Mutating a nanobody against an ArnR1-like winged helix-turn-helix protein

The target, an ArnR1-like winged helix-turn-helix domain-containing protein from Sulfolobaceae: MLSELKEKILSIINSYNRPVLFKDIKDQLNISTDALKRELNDLIKEGLIKKEKGRYALTEAGKKSLQR

The starting binder, a 124-residue nanobody: QVKLEESGGGSVQTGGSLRLTCAASGRTLLIVLLGWFRQAPGKEREFVSGIMRFNGKTGYADSVKGRFTISRDNAKNTVDLQMNSLKPEDTAIYYCAAAQKMAPLSDEEVYGYWGQGTQVTVSS

In silico complex, binder last:
């Protein structure tokens, strides 16, 4: 079971039809830069998002976790 | 998969108040915008107010600023519209709407889920 904050992050990334900047995610949340960095790193380790060229996108596993 | 149900509509006299509630159920995880729209007889549906689900940022149509207040309750999956100082011009069917795509709050085309509407009638 993903934490509420991680689910919010995945939903925010999903709400854009393309890879998103750190800022696009941060602007939708009331958390510190360090907290968001930790959550994004965790989501990468869990295989739910990927980071390429400074942008974040859902993996197939990440997309499936939201379709449940 | 998302169901929106409005409540709180009714008839009031000019200067009165009403509180509308929209309850969201189903797979609400993906919703990022919630909004209220209204349609008066013979007119096009128009934006009234909206709220970004996660950061709580709000927007209002100029015609309702200072009189209407939108708020959300994350625990109950509801959004409310407190309508004060009502005028006959506020008479309309009020619709709750939800969007899964980030956009300006007033962008009606991105809202993919709509309630059935609730009638608000303001008499002189």
């Amino acid at each position: 079971m993903l934490s509420e904050l991680k689910e919010k992050i995945l939903s925010i990334i999903n709400s854009y039809n393309r890879p998103v900047l750190f800022k696009d995610i941060k602007d939708q949340l009331n958390i510190s830069t360090d907290a968001l960095k930790r959550e994004l790193n965790d989501l990468i380790k869990e295989g739910l998002i990927k980071k390429e060229k400074g942008r974040y996108a859902l993996t197939e596993a990440g997309k499936k976790s939201l379709q449940r | 998969q998302v169901k929106l149900e409005e409540s709180g509509g009714g008839s009031v006299q000019t200067g009165g108040s009403l509180r509308l509630t929209c309850a969201a159920s189903g797979r609400t995880l993906l919703i990022v915008l919630l909004g209220w729209f209204r349609q008066a007889p013979g007119k096009e549906r128009e934006f009234v107010s909206g709220i970004m689900r996660f950061n709580g940022k709000t927007g209002y149509a100029d015609s309702v600023k200072g009189r209407f207040t939108i708020s959300r309750d994350n625990a109950k999956n509801t959004v409310d519209l407190q309508m004060n100082s009502l005028k006959p011009e506020d008479t309309a069917i009020y619709y709750c709407a939800a969007a899964q795509k980030m956009a300006p709050l007033s962008d009606e085309e991105v809202y993919g889920y709509w309630g059935q509407g609730t009638q608000v009638t303001v008499s002189s």

The site spans the target's Glu7 to Asn17, a mostly helical stretch, and two helix ends around Gln28 and Leu66. The nanobody reaches it with all three binding loops, CDR1, CDR2 and CDR3. Residues are numbered sequentially along each chain, not by an antibody scheme.

All structures and binding changes here are computed predictions, not measurements. Each variant is compared with the parent sequence, the best design up to that point.

1. Does R27K weaken or strengthen the binder's grip? Neither; the predicted grip is essentially unchanged, and the parent sequence stays. In CDR1, Arg27 hydrogen-bonds to the target backbone at Leu66, Gln67 and Arg68 and lies against the last two. Lysine only rests on Leu66, which suggests those bonds contribute little.

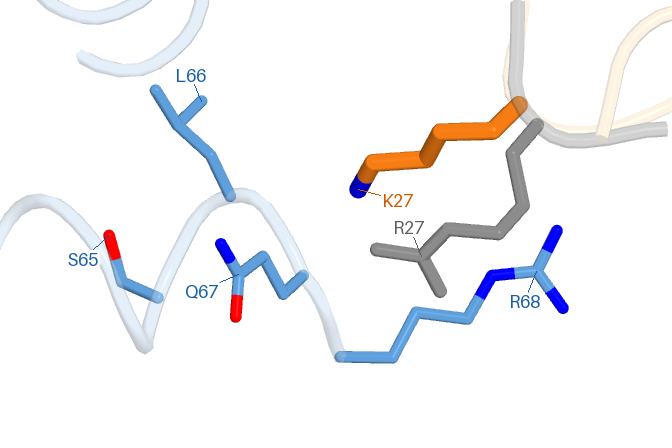
R27K beside target Leu66, Gln67 and Arg68, with the old side chain gray, the new one orange and target residues blue. Here and below, any dashes link polar atoms that lie close in one sampled model; the text counts only contacts that most of the models share.

2. What does V32K do to affinity? It lowers predicted affinity sharply. Val32 in CDR1 sits against the target's Ser15, and with lysine the binder has no reliable placement. A long, charged side chain probably fits poorly so close to the helix.

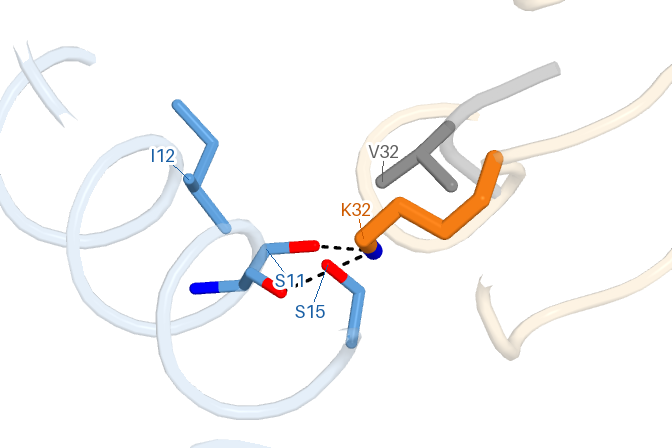
V32K with target Ser11, Ile12 and Ser15.

3. Would the V32A variant bind better or worse than the parent sequence? Worse; predicted binding drops. Alanine only grazes the target's Ser15, apparently too short to fill valine's space. Elsewhere, binder Met102 loses its contact with target Gln28, and binder Asn55 trades a hydrogen bond to the target's Asp27 backbone for one to Gln28.

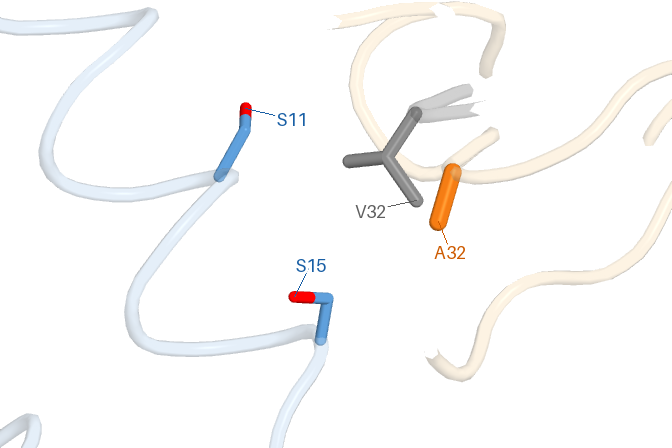
V32A with target Ser11 and Ser15.

4. Does binding survive L30I intact? Yes, it is predicted to, though with no gain, so leucine stays. Leu30 in CDR1 leans on the target's Leu66, whereas isoleucine just brushes Leu66 and Ser11. A hydrophobic side chain of the same size seems an adequate substitute.

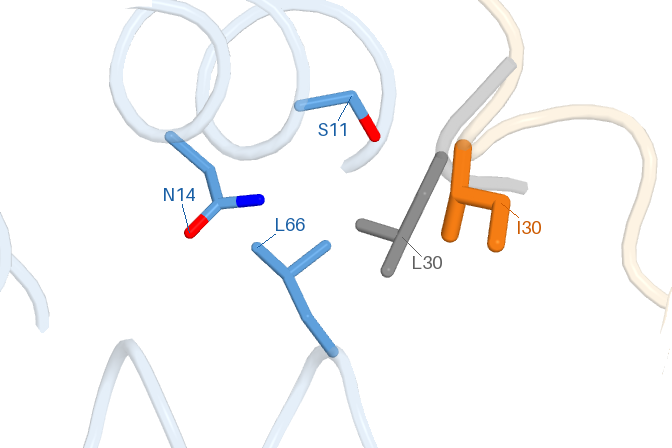
L30I with target Ser11, Asn14 and Leu66.

5. Is M102P harmful or helpful to the complex? Very harmful, by prediction. Met102 in CDR3 lies against the target's Ser15, Tyr16 and Gln28, and its backbone hydrogen-bonds to that of Ser15. Proline yields no dependable complex, plausibly because it lacks an amide hydrogen and constrains the loop.

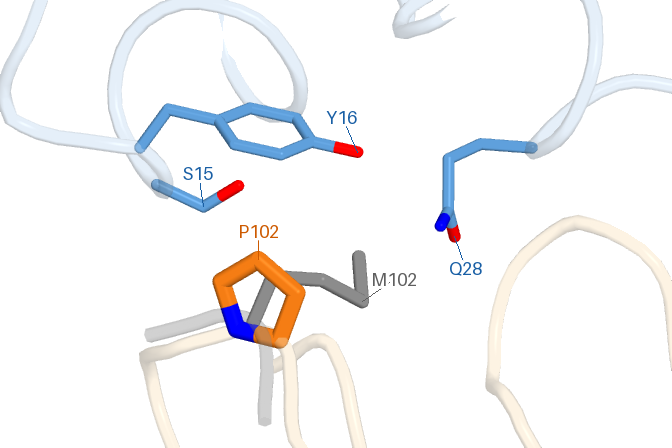
M102P with target Ser15, Tyr16 and Gln28.

6. Does F54V/N55L loosen or tighten the grip? It greatly loosens the predicted grip. In CDR2, Phe54 covers the target's Lys8, Ser11 and Ile12, while Asn55 hydrogen-bonds to the target backbone at Asp27 and Gln28. The variant cannot be placed with confidence. Valine offers less surface and leucine has no polar side chain, so either could be responsible.

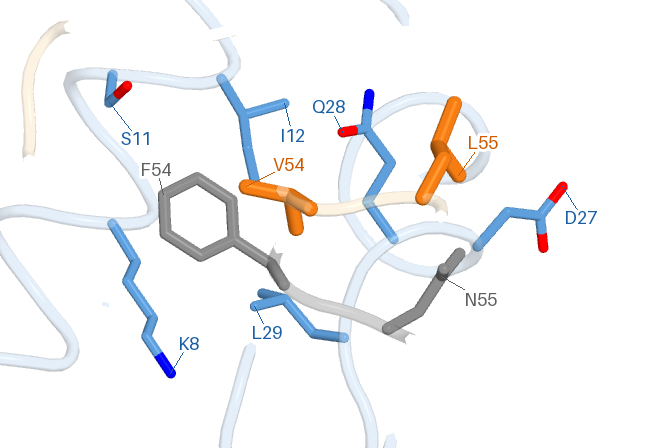
F54V/N55L with target Lys8, Ser11, Ile12, Asp27 and Gln28.

7. How does F54E/Q100D affect affinity? It lowers predicted affinity. The binder's Glu54 forms a salt bridge with target Lys8 but gives up the ring's contacts with Ser11 and Ile12. Position 100 in CDR3 skims target Ser15 before and after. The salt bridge may not repay the lost packing, although the two mutations are not separated.

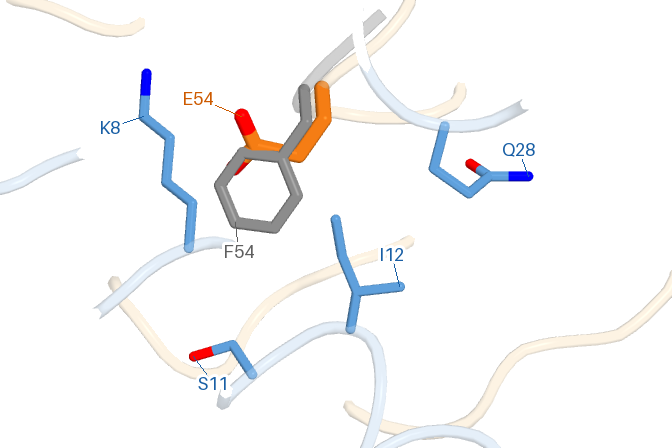
F54E with target Lys8, Ser11 and Ile12.

8. Would Q100N/M102A bind better or worse than the parent sequence? Better; predicted binding improves, and both mutations are carried forward. Binder Asn100 still hardly reaches target Ser15. Ala102 keeps the backbone bond to Ser15 and the contact with target Tyr16, but leaves Gln28, which the binder's Met52 now meets. Binder Asn55 adds contact with target Leu29 and a backbone hydrogen bond to Asn30. Meanwhile, binder Arg27 loses its bond to target Gln67, and binder Lys101 lets go of Asn14 and Ser15. A smaller residue at 102 may let CDR2 settle closer, but neither mutation can be credited alone.

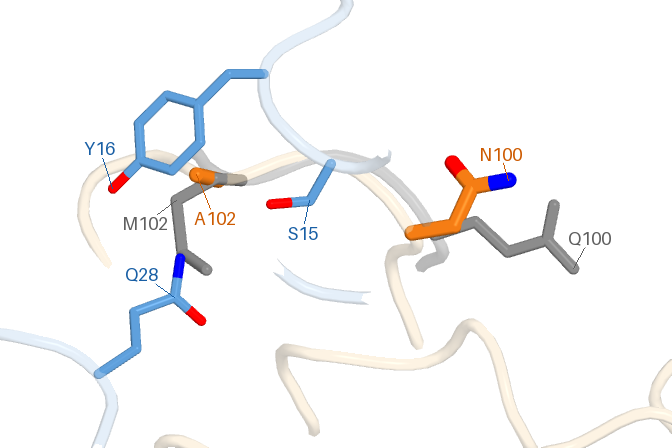
Q100N/M102A with target Ser15, Tyr16 and Gln28.

9. Does binding come through L30D intact? No, it is predicted to weaken severely, and the binding arrangement becomes uncertain. The binder's Leu30 offers a nonpolar partner to the target's Leu66, and burying a carboxylate there is probably costly.

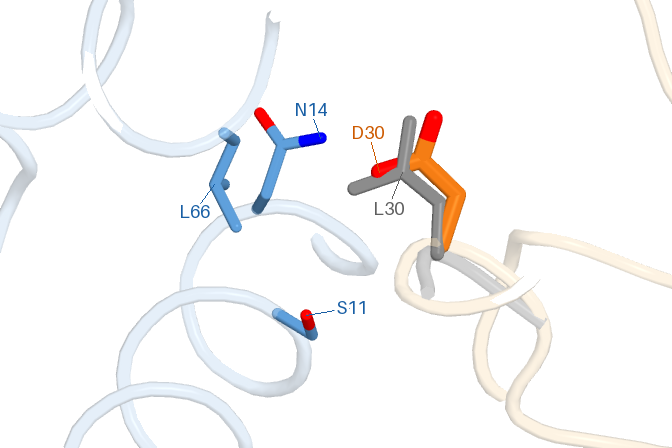
L30D with target Ser11, Asn14 and Leu66.

10. Does V32N harm or help the complex? It badly harms the modelled complex, leaving no trustworthy arrangement. Asparagine is close to valine in size, so the spot against the target's Ser15 appears to prefer a nonpolar side chain, even though serine is polar.

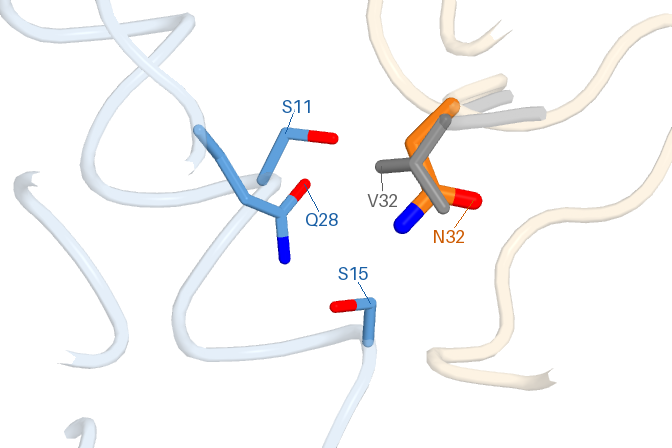
V32N with target Ser11, Ser15 and Gln28.

11. Does V32W weaken or strengthen the grip? It weakens the computed grip drastically, and the binder finds no clear position. Tryptophan is hydrophobic but probably far too bulky for the space valine occupies against the target's Ser15.

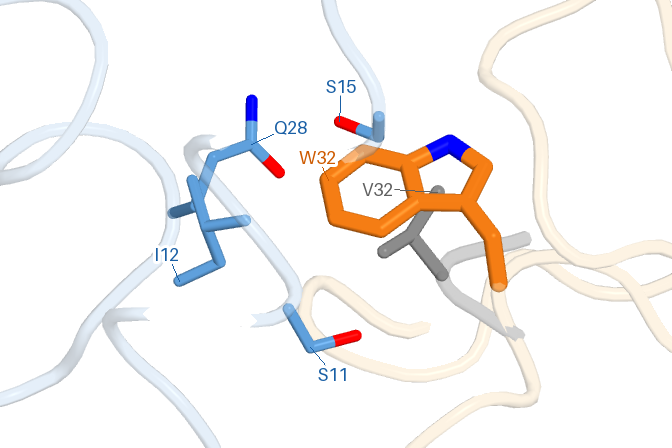
V32W with target Ser11, Ile12, Ser15 and Gln28.

12. What does R27Y do to affinity? It raises predicted affinity and joins the parent sequence. By this stage, binder Arg27 only grazes target Arg68. Tyrosine lies against the target's Leu66 and Arg68 and hydrogen-bonds to the Leu66 backbone, while binder Leu30 gains contact with target Ser11. A ring tipped with a hydroxyl seems to suit this mix of nonpolar surface and exposed backbone.

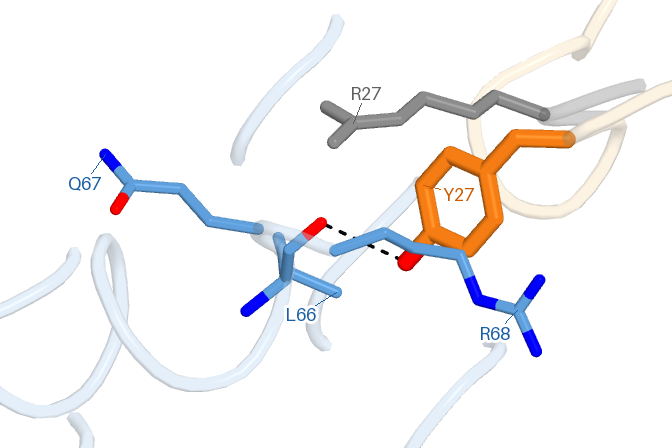
R27Y with target Leu66, Gln67 and Arg68.

13. Would L30Y/N55D bind better or worse than the parent sequence? Far worse, by prediction, with no convincing complex. Tyrosine may crowd the space binder Leu30 fills by target Ser11 and Leu66. Aspartate lacks the side-chain hydrogen-bond donor of Asn55 and brings negative charge near target Asp27. Either or both could be the cause.

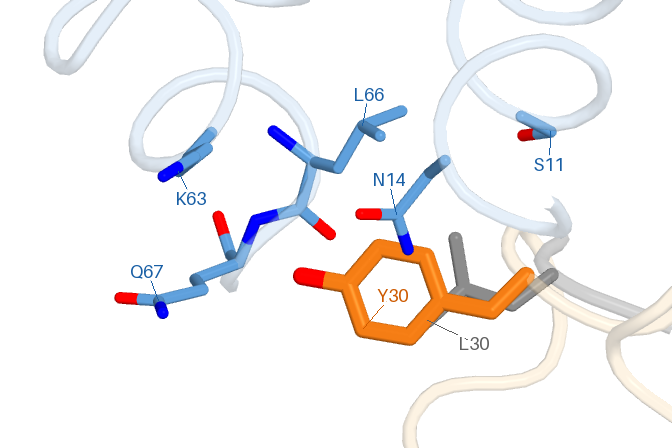
L30Y with target Ser11, Asn14, Lys63, Leu66 and Gln67.

14. Does binding survive A102V intact? No, predicted binding weakens greatly. Valine keeps the backbone bond to target Ser15 and the contact with Tyr16, but presses on Gln28 in place of Ser15. Binder Met52 loses target Gln28, and binder Leu30 loses target Ser11. Since the larger methionine is tolerated at 102 in the starting design, valine's branching next to the backbone is a likelier problem than size alone.

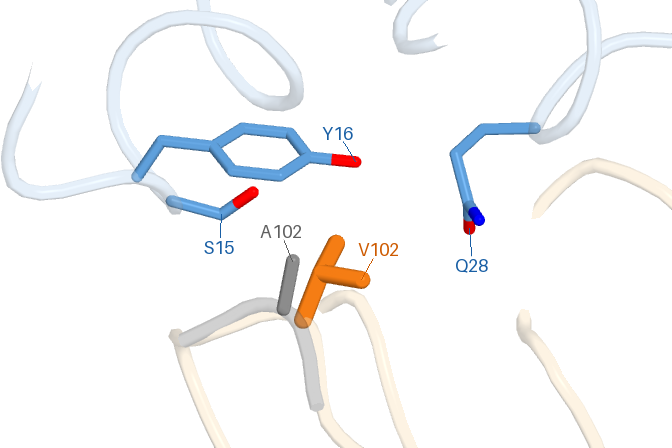
A102V with target Ser15, Tyr16 and Gln28.

15. Is N55T harmful or helpful to the complex? Very harmful, in the prediction, which no longer settles on a binding mode. The binder's Asn55 hydrogen-bonds with target Asp27, Gln28 and Asn30 and nestles against Gln28 and Leu29. Threonine is also polar, but probably too short and branched to reproduce that fit.

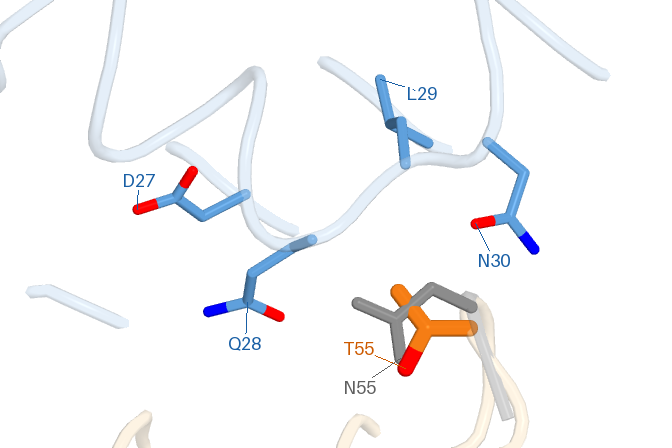
N55T with target Asp27, Gln28, Leu29 and Asn30.

16. Does L34E loosen or tighten the grip? It tightens the predicted grip and is carried forward. Neither leucine nor glutamate at this CDR1 position touches the target consistently, and binder Asn55 loses its backbone bond with target Gln28. The contacts do not explain the gain.

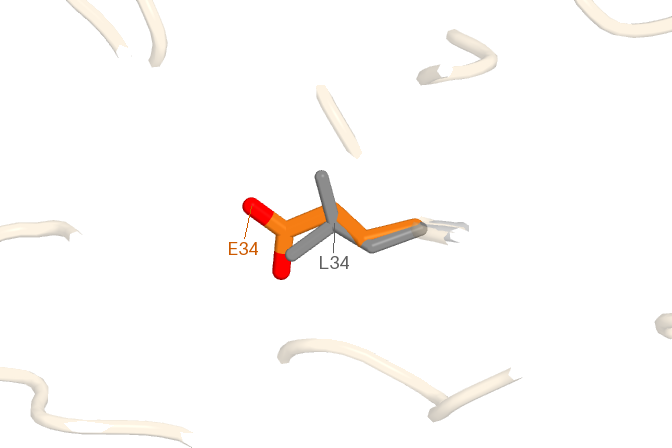
L34E, with no target residue near enough to be drawn.

17. What does A102V do to affinity with Glu34 in place? It again lowers predicted affinity sharply. Valine once more shifts its packing from target Ser15 to Gln28, and a new hydrogen bond from binder Lys101 to target Asn17 does not rescue it. Binder Met52 loses Gln28 both times, suggesting that valine disturbs the seating of CDR2.

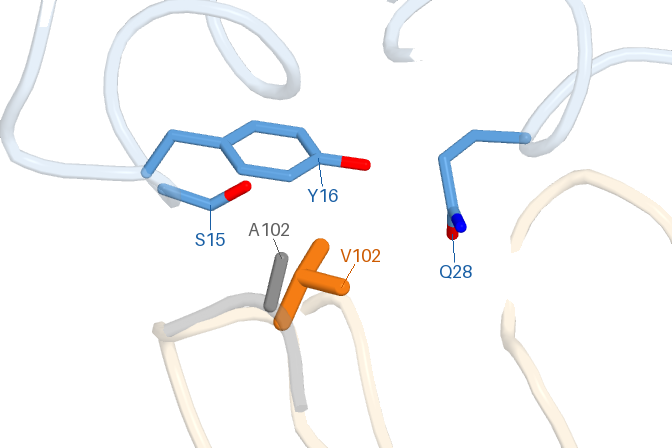
A102V with target Ser15, Tyr16 and Gln28.

18. Would L30M bind better or worse than the parent sequence? Worse; predicted binding drops. Binder Leu30 sits against target Ser11 and Leu66, whereas methionine only skims these and Asn14. As isoleucine is tolerated earlier, a compact, branched hydrophobic residue may fit better than a flexible one.

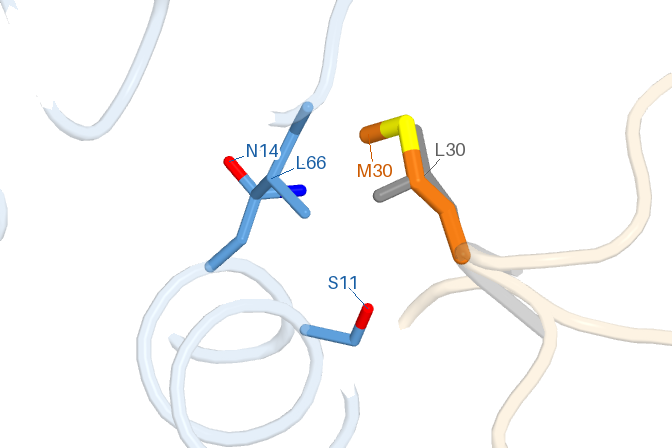
L30M with target Ser11, Asn14 and Leu66.

The best design overall carries R27Y/L34E/Q100N/M102A. Its interface is modelled with confidence, and it is predicted to bind far better than the starting nanobody.

Its sequence: QVKLEESGGGSVQTGGSLRLTCAASGYTLLIVLEGWFRQAPGKEREFVSGIMRFNGKTGYADSVKGRFTISRDNAKNTVDLQMNSLKPEDTAIYYCAAANKAAPLSDEEVYGYWGQGTQVTVSS

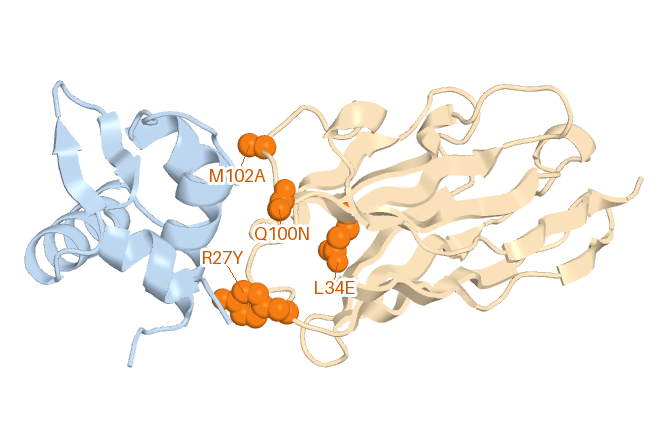
The final complex, with the target pale blue, the binder pale orange and the mutated side chains as orange spheres.

Against this target, the predictions favor closely fitted nonpolar side chains backed by hydrogen bonds to the target backbone. In CDR1, that means tyrosine at 27 against target Leu66 and Arg68, leucine or perhaps isoleucine at 30, and valine at 32 against target Ser15. Binder Leu29, never varied, also meets target Glu7, Ser11 and Leu66. In CDR2, they favor Phe54 across the target helix and Asn55 along target residues 27 to 30, with Met52 on target Gln28. In CDR3, they favor alanine at 102, introduced together with Asn100, with its backbone bonded to target Ser15. The binder's Glu34 is favored without any steady contact.

The predictions disfavor smaller, bulkier or polar replacements at binder position 32, aspartate or methionine at 30, threonine at 55, and proline or valine at 102. Replacing Phe54 also looks costly, though that evidence comes only from paired mutations.